Antibody Fv recognition of a Pseudomonas Cro/Cl family regulator

The target was a Cro/Cl family transcriptional regulator from Pseudomonas: MDGNLGTRLKEERKRLLLSQHDFGAAGGVAENAQGHYERGERLPKSDYLMAVRKIGADVLYVLTGEHESVSSASLSNAEAKIVGHYRELDSIDKSSVSRIASSLSKE

The starting antibody Fv was: VH: EVKLEESGGGLVQPGGSMKLSCVASGFTDGRYWVNWVRQSPEKGLEWVAEIYTSSSEIVTYYAESVKGRFTISSDKSKRSVYLQMNNLRAEDTGIYFCSLRIDLAQYWGQGTLVTVSS VL: QAVVTQESALTTSPGETVTLTCRSSTGAVKSGYLVNWVQEKPDHLFTGLIGGTSKRLPGVPARFSGSLIGDKAALTITGAQTDDEAIYFCALLQIEGVVFGGGTKLTVL

A model of the two together, with the target as the first chain:
């Protein structure tokens, strides 16, 4: 399990410009519980994650480390398949695909 | 600048159908919420339906008063959200607004009037 | 389902501080949900003021602030102006939808 879930949760809170108190309240928890989540001392539950998603937290990123940085409205079916396959690759193969895409896009 | 424009309102008889549109522009696609909210003198502001959109999912929610009669949907290529309203009742009369939420930011349209009357 | 209650009307004067409140029938407005504040001016002009219970939205004057006071959400206008005369709605964002309050008509005399 990646040990950075709490760090990514903190990143999303800071991106939204919210204090631990206000972000935690949005998720239904007190400030100290929010602090525990961010330090990795306690894992958040699904109802908390659904609630903070409502305010714009990127819960997929918090859980997986992958941002929704690309708009789904801008992806074709072919592009979506490529992204799906890429996500299943190990780190070495991800690097290879990234190098190929970078090289070909430069022409 | 985000802009929202509702359309499709008008006069309809009880039991009829109507489709509202909300065209949104001036924002980068991504994760966002769109809500239909209606206003009437009797009930004030009343939430009607919500659609959450992300690259991986689309989730919809409905007020109990409209479940089974109304359907919210979207067409991302047209930057549009729709509200299909069937089996309309007098109590559905009101001004219908679409509201867009991106993170904490909120945007509202100018509304479209729906009148359900014989 | 929750019912959200607001003062029906408040009167203030220019330069005064006024606080509007927002209470939920299901208990304290404190956690699990966000409170948004929206201003309505004539001809159904809705403008978002506060998101995330306390975050002032871009372009909103600094005199507007949102907070939790006890078990209620609050919108405070510090130094009210005559053009703040409007109807103010709170919205309780729930996981499955949104609940609006009845609105507070603010008069600035």
């Amino acid at each position: 399990m990646d040990g950075n879930l709490g760090t990514r949760l903190k990143e999303e809170r800071k991106r939204l410009l919210l204090s631990q108190h206000d972000f935690g309240a949005a998720g239904g928890v007190a400030e100290n519980a929010q602090g525990h989540y961010e330090r990795g001392e306690r894992l958040p539950k699904s109802d908390y994650l659904m609630a903070v998603r409502k305010i714009g937290a990127d819960v997929l990123y918090v859980l997986t480390g992958e941002h929704e940085s690309v708009s789904s409205a801008s992806l074709s079916n072919a592009e979506a398949k490529i992204v799906g396959h890429y996500r299943e690759l190990d780190s070495i193969d991800k690097s290879s695909v990234s190098r190929i895409a970078s090289s070909l896009s430069k022409e | 600048e985000v802009k929202l424009e509702e359309s499709g309102g008008g006069l309809v008889q009880p039991g009829g159908s109507m489709k509202l549109s909300c065209v949104a522009s001036g924002f980068t696609d991504g994760r966002y919420w769109v809500n239909w909210v209606r206003q009437s003198p009797e009930k004030g502001l009343e939430w009607v339906a919500e659609i959450y959109t992300s690259s991986s999912e689309i989730v919809t929610y409905y007020a109990e008063s409209v479940k089974g009669r109304f359907t919210i949907s979207s067409d991302k290529s047209k930057r549009s959200v729709y509200l299909q309203m069937n089996n309309l009742r007098a109590e559905d009369t009101g001004i219908y607004f679409c509201s867009l939420r991106i993170d904490l930011a909120q945007y509202w349209g100018q509304g479209t009037l729906v009148t359900v009357s014989s | 389902q929750a019912v959200v209650t607001q003062e029906s009307a408040l009167t203030t004067s220019p330069g005064e501080t006024v606080t509007l409140t927002c209470r939920s029938s299901t208990g304290a407005v404190k956690s699990g949900y966000l409170v948004n504040w929206v201003q309505e001016k004539p001809d159904h002009l809705f403008t978002g003021l506060i998101g995330g219970t306390s975050k002032r939205l871009p372009g909103v004057p600094a005199r507007f602030s949102g907070s939790l006071i006890g078990d209620k959400a609050a919108l405070t206008i510090t130094g009210a102006q005559t053009d703040d005369e409007a109807i103010y709605f709170c919205a309780l964002l729930q996981i499955e939808g949104v609940v609006f309050g009845g609105g507070t008509k603010l008069t600035v005399l």

All structures and binding outcomes here were predicted by computation, and none was measured.

The first candidate changed H:aspartate 103 to asparagine and L:isoleucine 95 to threonine. (H: and L: mark the heavy and light chains, each numbered sequentially; target residues have no prefix.) H:Asp103 had formed a salt bridge with Arg15 and touched Leu16, while L:Ile95 had rested against Ala51. Following these mutations, the Fv was predicted to bind more weakly, so the starting sequence remained the working design. The candidate could not be placed reliably on the target, leaving no contacts to explain the loss.

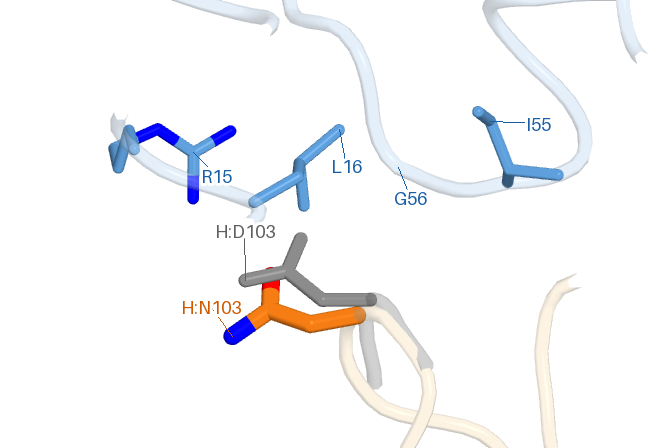
H:aspartate 103 to asparagine beside Arg15 and Leu16, with the old side chain gray, the new one orange and target residues blue. These views use one predicted model apiece and draw its polar contacts as dashes; the text goes by what most predictions agree on, which may be fewer bonds.

The second candidate changed H:glycine 30 to isoleucine and L:serine 54 to arginine. The glycine had made no lasting contact, and the serine had hydrogen-bonded to Asp22. With these mutations, computed binding came out far stronger, and both were kept. H:Ile30 lay against Glu68, Ser69 and Val70, and L:Arg54 formed a salt bridge with Asp22. Added packing against a target loop and a new charge pair on a helix were both plausible contributors, though neither was tested alone.

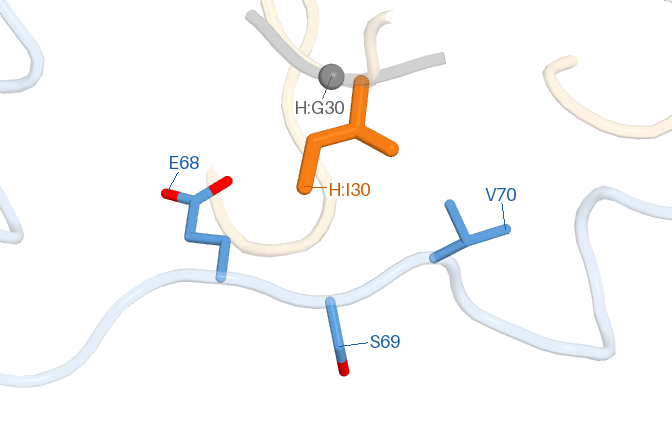
H:glycine 30 to isoleucine, with Glu68, Ser69 and Val70.

The third candidate changed H:tryptophan 33 to glutamine and H:serine 56 to histidine. The tryptophan had leaned on Arg53 and Lys54, and the serine had hydrogen-bonded to Glu68. These CDR-H1 and CDR-H2 mutations greatly weakened predicted binding and were dropped. No dependable binding geometry emerged. Glutamine may have lacked the broad face that suits long basic side chains, or histidine may have been too bulky near Glu68.

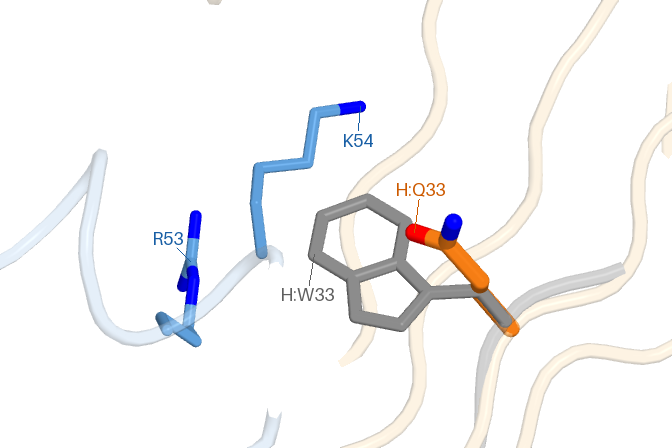
H:tryptophan 33 to glutamine, with Arg53 and Lys54.

The fourth candidate changed L:lysine 30 to glycine, L:glycine 32 to phenylalanine and L:tyrosine 33 to asparagine. None of these CDR-L1 residues had touched the target consistently in the working design. The variant was predicted to engage the target far more strongly and became the working design. L:Phe32 covered Gly28 and Val29, L:Asn33 made a backbone-to-backbone hydrogen bond with Ala25, and L:Gly30 grazed His21 and Ala25. The ring probably suited the surface left open by Gly28, while the other mutations may have helped the loop settle; their shares could not be separated.

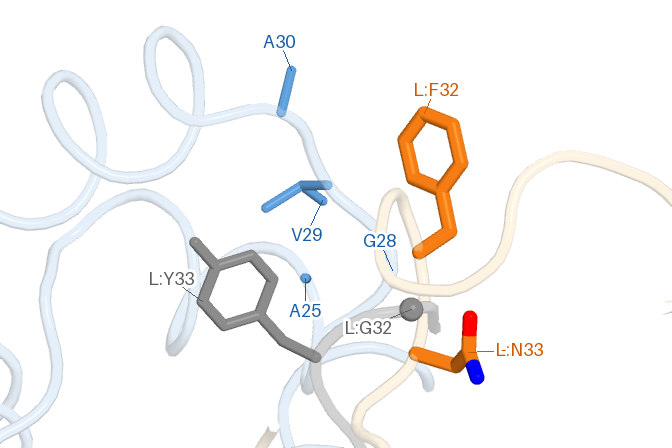
L:glycine 32 to phenylalanine and L:tyrosine 33 to asparagine, with Ala25, Gly28 and Val29.

The fifth candidate changed H:glutamate 57 to serine and L:phenylalanine 32 to isoleucine. The glutamate had paired with Arg53, close to the similarly charged Glu68, and the ring had covered Gly28 and Val29. The prediction gave reason to expect far weaker binding, and the pair was discarded. H:Ser57 held no stable contact, and L:Ile32 reached only Gly28. The lost salt bridge, the reduced packing or both were probably responsible.

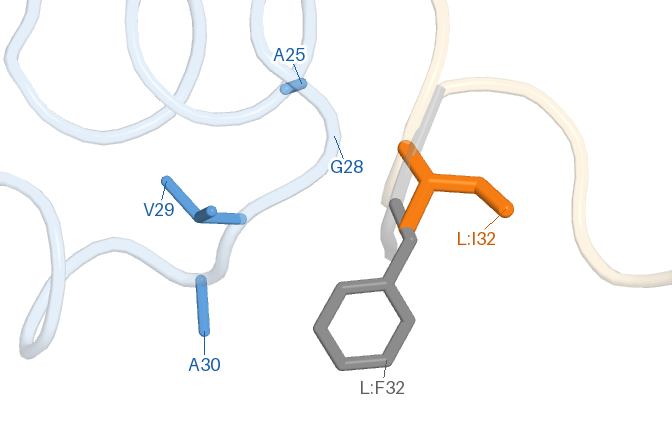
L:phenylalanine 32 to isoleucine, with Gly28 and Val29.

The sixth candidate changed only H:arginine 101 to aspartate. This CDR-H3 arginine had lain against Lys54, despite their like charges, and hydrogen-bonded to its backbone. In predicted binding, the mutation made the Fv far inferior to the working design, and it was rejected. The complex could not be modelled with confidence. Aspartate offered the complementary charge, but the reach and hydrogen-bond donors of arginine apparently mattered more.

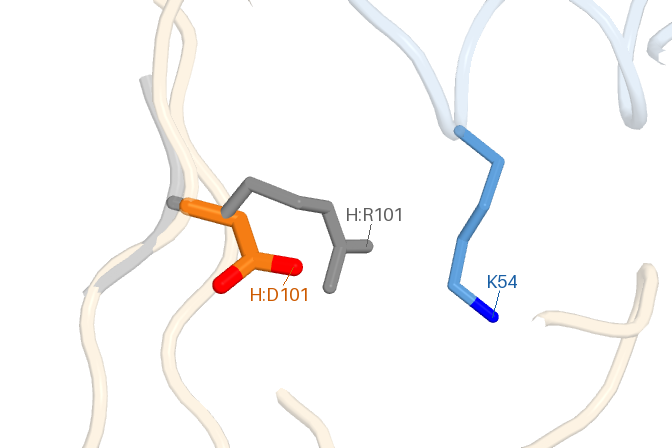
H:arginine 101 to aspartate, with Lys54.

The seventh candidate changed H:arginine 31 to histidine, H:tryptophan 33 to phenylalanine and H:tyrosine 52 to aspartate. The arginine had paired with Asp58, hydrogen-bonded to the Gly56 backbone and touched Glu68. The tryptophan had hydrogen-bonded to the Arg53 backbone and leaned on Lys54, and the tyrosine had rested against Arg53. Following these mutations, the Fv was expected to bind far more weakly, and none was kept. H:His31 hydrogen-bonded to Glu68, H:Phe33 still touched Lys54, and H:Asp52 formed a salt bridge with Arg53. The new contacts seemingly could not replace those lost with Asp58, Gly56 and the Arg53 backbone.

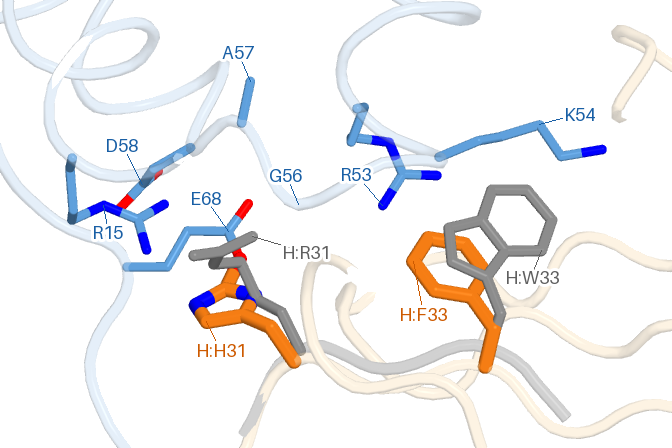
H:arginine 31 to histidine and H:tryptophan 33 to phenylalanine, with Arg53, Lys54, Gly56, Asp58 and Glu68.

The eighth candidate changed H:isoleucine 30 to arginine and L:leucine 93 to histidine. The isoleucine had lain along Glu68, Ser69 and Val70, whereas the leucine had only brushed Lys54 and Ile55. With this pair, computed binding came out far weaker, and the working design stood. No reliable placement was found. Both mutations put polar groups in place of aliphatic ones, and either might have disturbed packing.

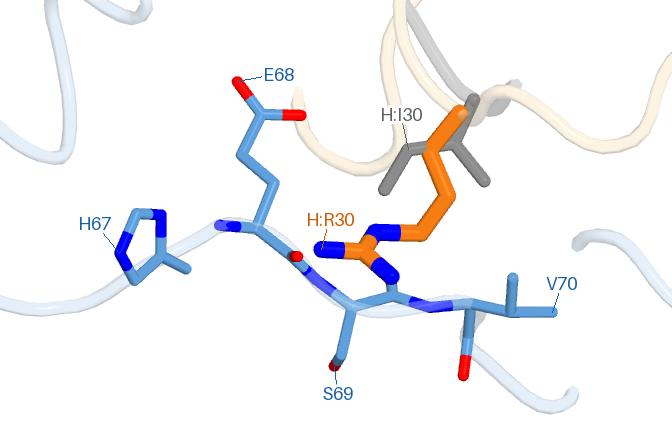
H:isoleucine 30 to arginine, with Glu68, Ser69 and Val70.

The ninth candidate changed H:aspartate 103 to arginine and L:glycine 52 to serine. The aspartate had paired with Arg15 and touched Leu16, and the glycine had grazed Leu18 and Asp22. These CDR-H3 and CDR-L2 mutations sharply weakened modelled binding and were dropped. The geometry was uncertain. Repulsion between H:Arg103 and Arg15 was a plausible cause, although crowding by the serine could not be excluded.

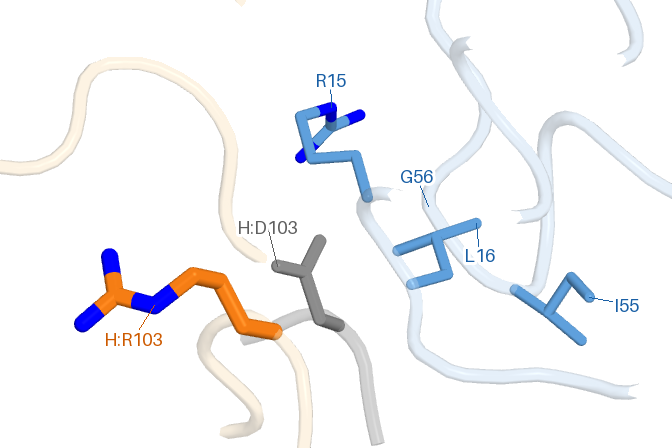
H:aspartate 103 to arginine, with Arg15 and Leu16.

The tenth candidate changed H:serine 54 to tryptophan and H:valine 59 to isoleucine, both in CDR-H2. The serine had hydrogen-bonded to Glu68, and the valine had just reached Arg53. The variant was predicted to engage the target less strongly than the working design and was set aside. H:Trp54 lay against Ser69 and Val70, while H:Ile59 remained marginal. Glu68 gained a hydrogen bond from H:Tyr52 but lost those from H:Ser54 and the H:Ser55 backbone, suggesting that the added bulk upset a polar network.

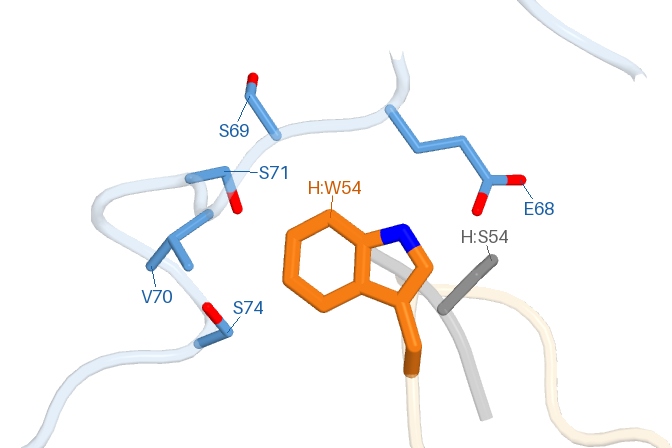
H:serine 54 to tryptophan, with Glu68, Ser69 and Val70.

The eleventh candidate changed L:glutamine 94 to proline in CDR-L3. The glutamine had hydrogen-bonded to Lys54 through its own backbone. There was reason to expect stronger binding from this mutation, and it entered the working design. L:Pro94 preserved the bond, and the backbone of L:Ile95 added another to Lys54. Proline probably stiffened the loop in a shape that turned its carbonyl oxygens toward the lysine.

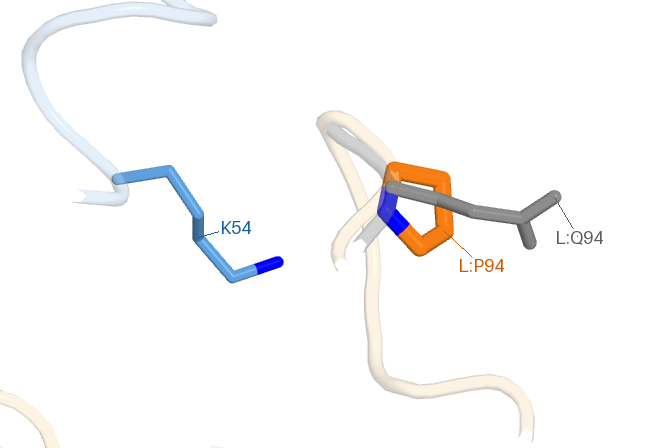
L:glutamine 94 to proline, with Lys54.

The twelfth candidate changed H:arginine 31 to aspartate, H:serine 56 to arginine and L:phenylalanine 32 to tyrosine. The arginine had engaged Gly56, Asp58 and Glu68, the serine Glu68, and the ring Gly28 and Val29. In computed binding, the candidate was far inferior to the working design and was not retained. It had no trustworthy placement. An acid facing Asp58 and Glu68 was a likely liability, but the other mutations could also have contributed.

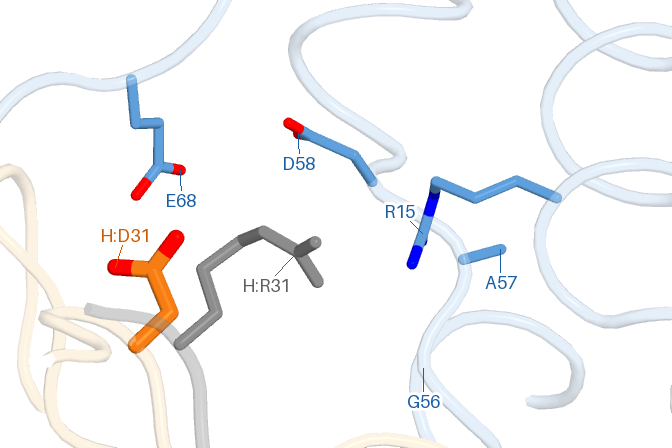
H:arginine 31 to aspartate, with Gly56, Asp58 and Glu68.

The thirteenth candidate changed H:serine 55 to threonine. The serine had hydrogen-bonded to Glu68, through both backbone and side chain, and to the Ser69 backbone. Following the mutation, the Fv was predicted to bind about as strongly as before, and serine stayed. H:Thr55 kept the bonds to Glu68 and pressed against it, but the Ser69 bond and the contact of H:Ile30 with Val70 disappeared. The small gains and losses presumably cancelled.

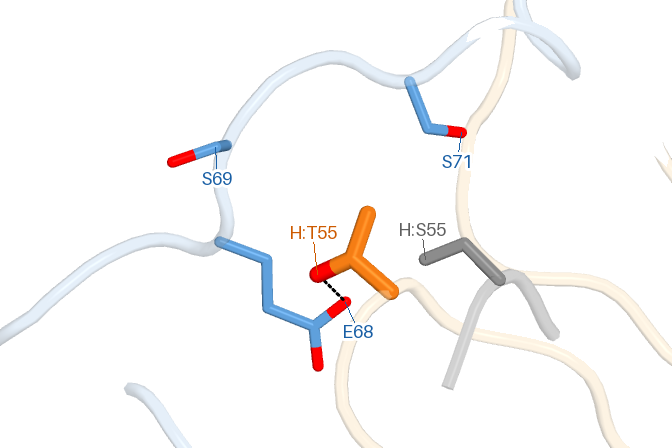
H:serine 55 to threonine, with Glu68 and Ser69.

The fourteenth candidate changed H:aspartate 103 to asparagine on its own. The aspartate had still paired with Arg15 and touched Leu16. With this mutation, predicted binding came out about equal to that of the working design, which was left unchanged. H:Asn103 hydrogen-bonded to Arg15 and kept the Leu16 contact, so the charge appeared dispensable. This cast suspicion on L:Thr95 in the first candidate, although the surrounding sequence had since changed.

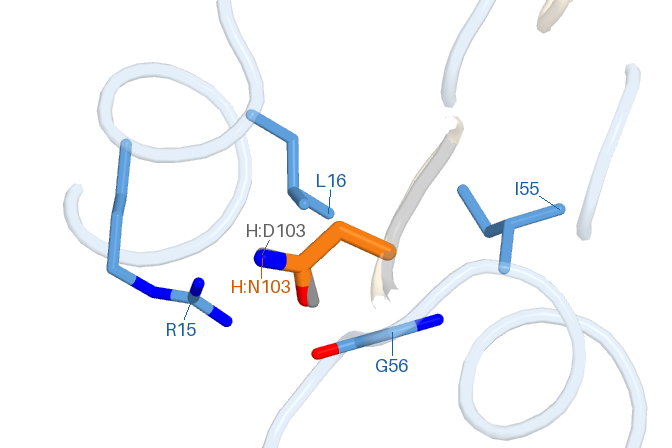
H:aspartate 103 to asparagine, with Arg15 and Leu16.

The fifteenth candidate changed H:glutamate 50 to serine and L:leucine 34 to tyrosine. The glutamate had formed a salt bridge with Lys54, and the leucine had sat among Asp22, Ala26 and Ile55. These CDR-H2 and CDR-L1 mutations greatly weakened predicted binding and were rejected. No dependable complex emerged. Serine may have deprived Lys54 of its countercharge, or tyrosine may have overfilled the leucine's site.

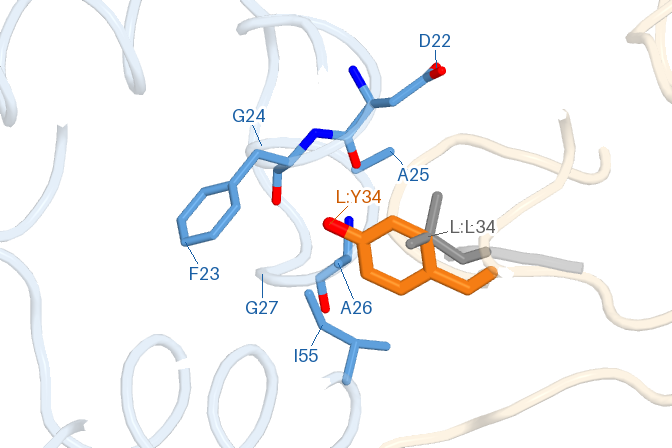
L:leucine 34 to tyrosine, with Asp22, Ala26 and Ile55.

The best design was therefore the eleventh candidate, which had acquired H:Ile30, L:Gly30, L:Phe32, L:Asn33, L:Arg54 and L:Pro94. Its interface was modelled with confidence, and its predicted binding was far stronger than at the start.

Its sequence was: VH: EVKLEESGGGLVQPGGSMKLSCVASGFTDIRYWVNWVRQSPEKGLEWVAEIYTSSSEIVTYYAESVKGRFTISSDKSKRSVYLQMNNLRAEDTGIYFCSLRIDLAQYWGQGTLVTVSS VL: QAVVTQESALTTSPGETVTLTCRSSTGAVGSFNLVNWVQEKPDHLFTGLIGGTRKRLPGVPARFSGSLIGDKAALTITGAQTDDEAIYFCALLPIEGVVFGGGTKLTVL

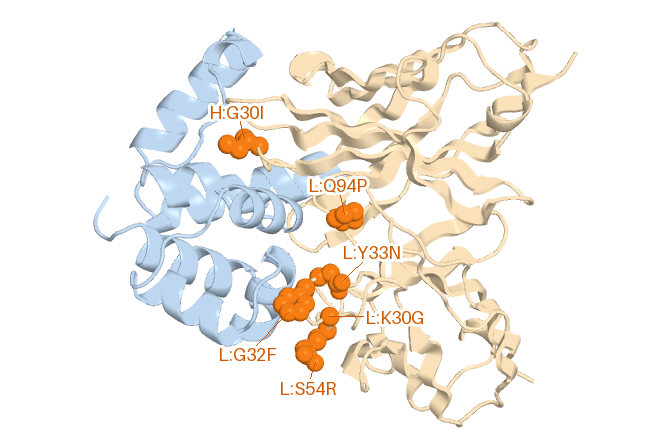
The final complex, with the target pale blue, the Fv pale orange and side chains that differ from the start as orange spheres.

The predictions favored a binder that surrounded Arg53 and Lys54 with acids at H:Glu50 and H:Glu57, aromatic faces at H:Trp33 and H:Tyr52, a long hydrogen-bond donor at H:Arg101 and backbone acceptors around L:Pro94. Nearby, they favored arginines at H:31 and L:54 for Asp58 and Asp22, small hydroxyl side chains at H:54 to H:56 for Glu68, and aspartate or asparagine at H:103 for Arg15. Nonpolar packing by H:Ile30, L:Phe32, L:Leu34 and L:Ile95 completed the interface. Most of these preferences were inferred from combined mutations; only H:55, H:101, H:103 and L:94 were varied alone. The predictions disfavored candidates that reversed interface charges, shrank the aromatic side chains or added much bulk around Glu68, even when a substitution promised a new charge pair or more contact surface.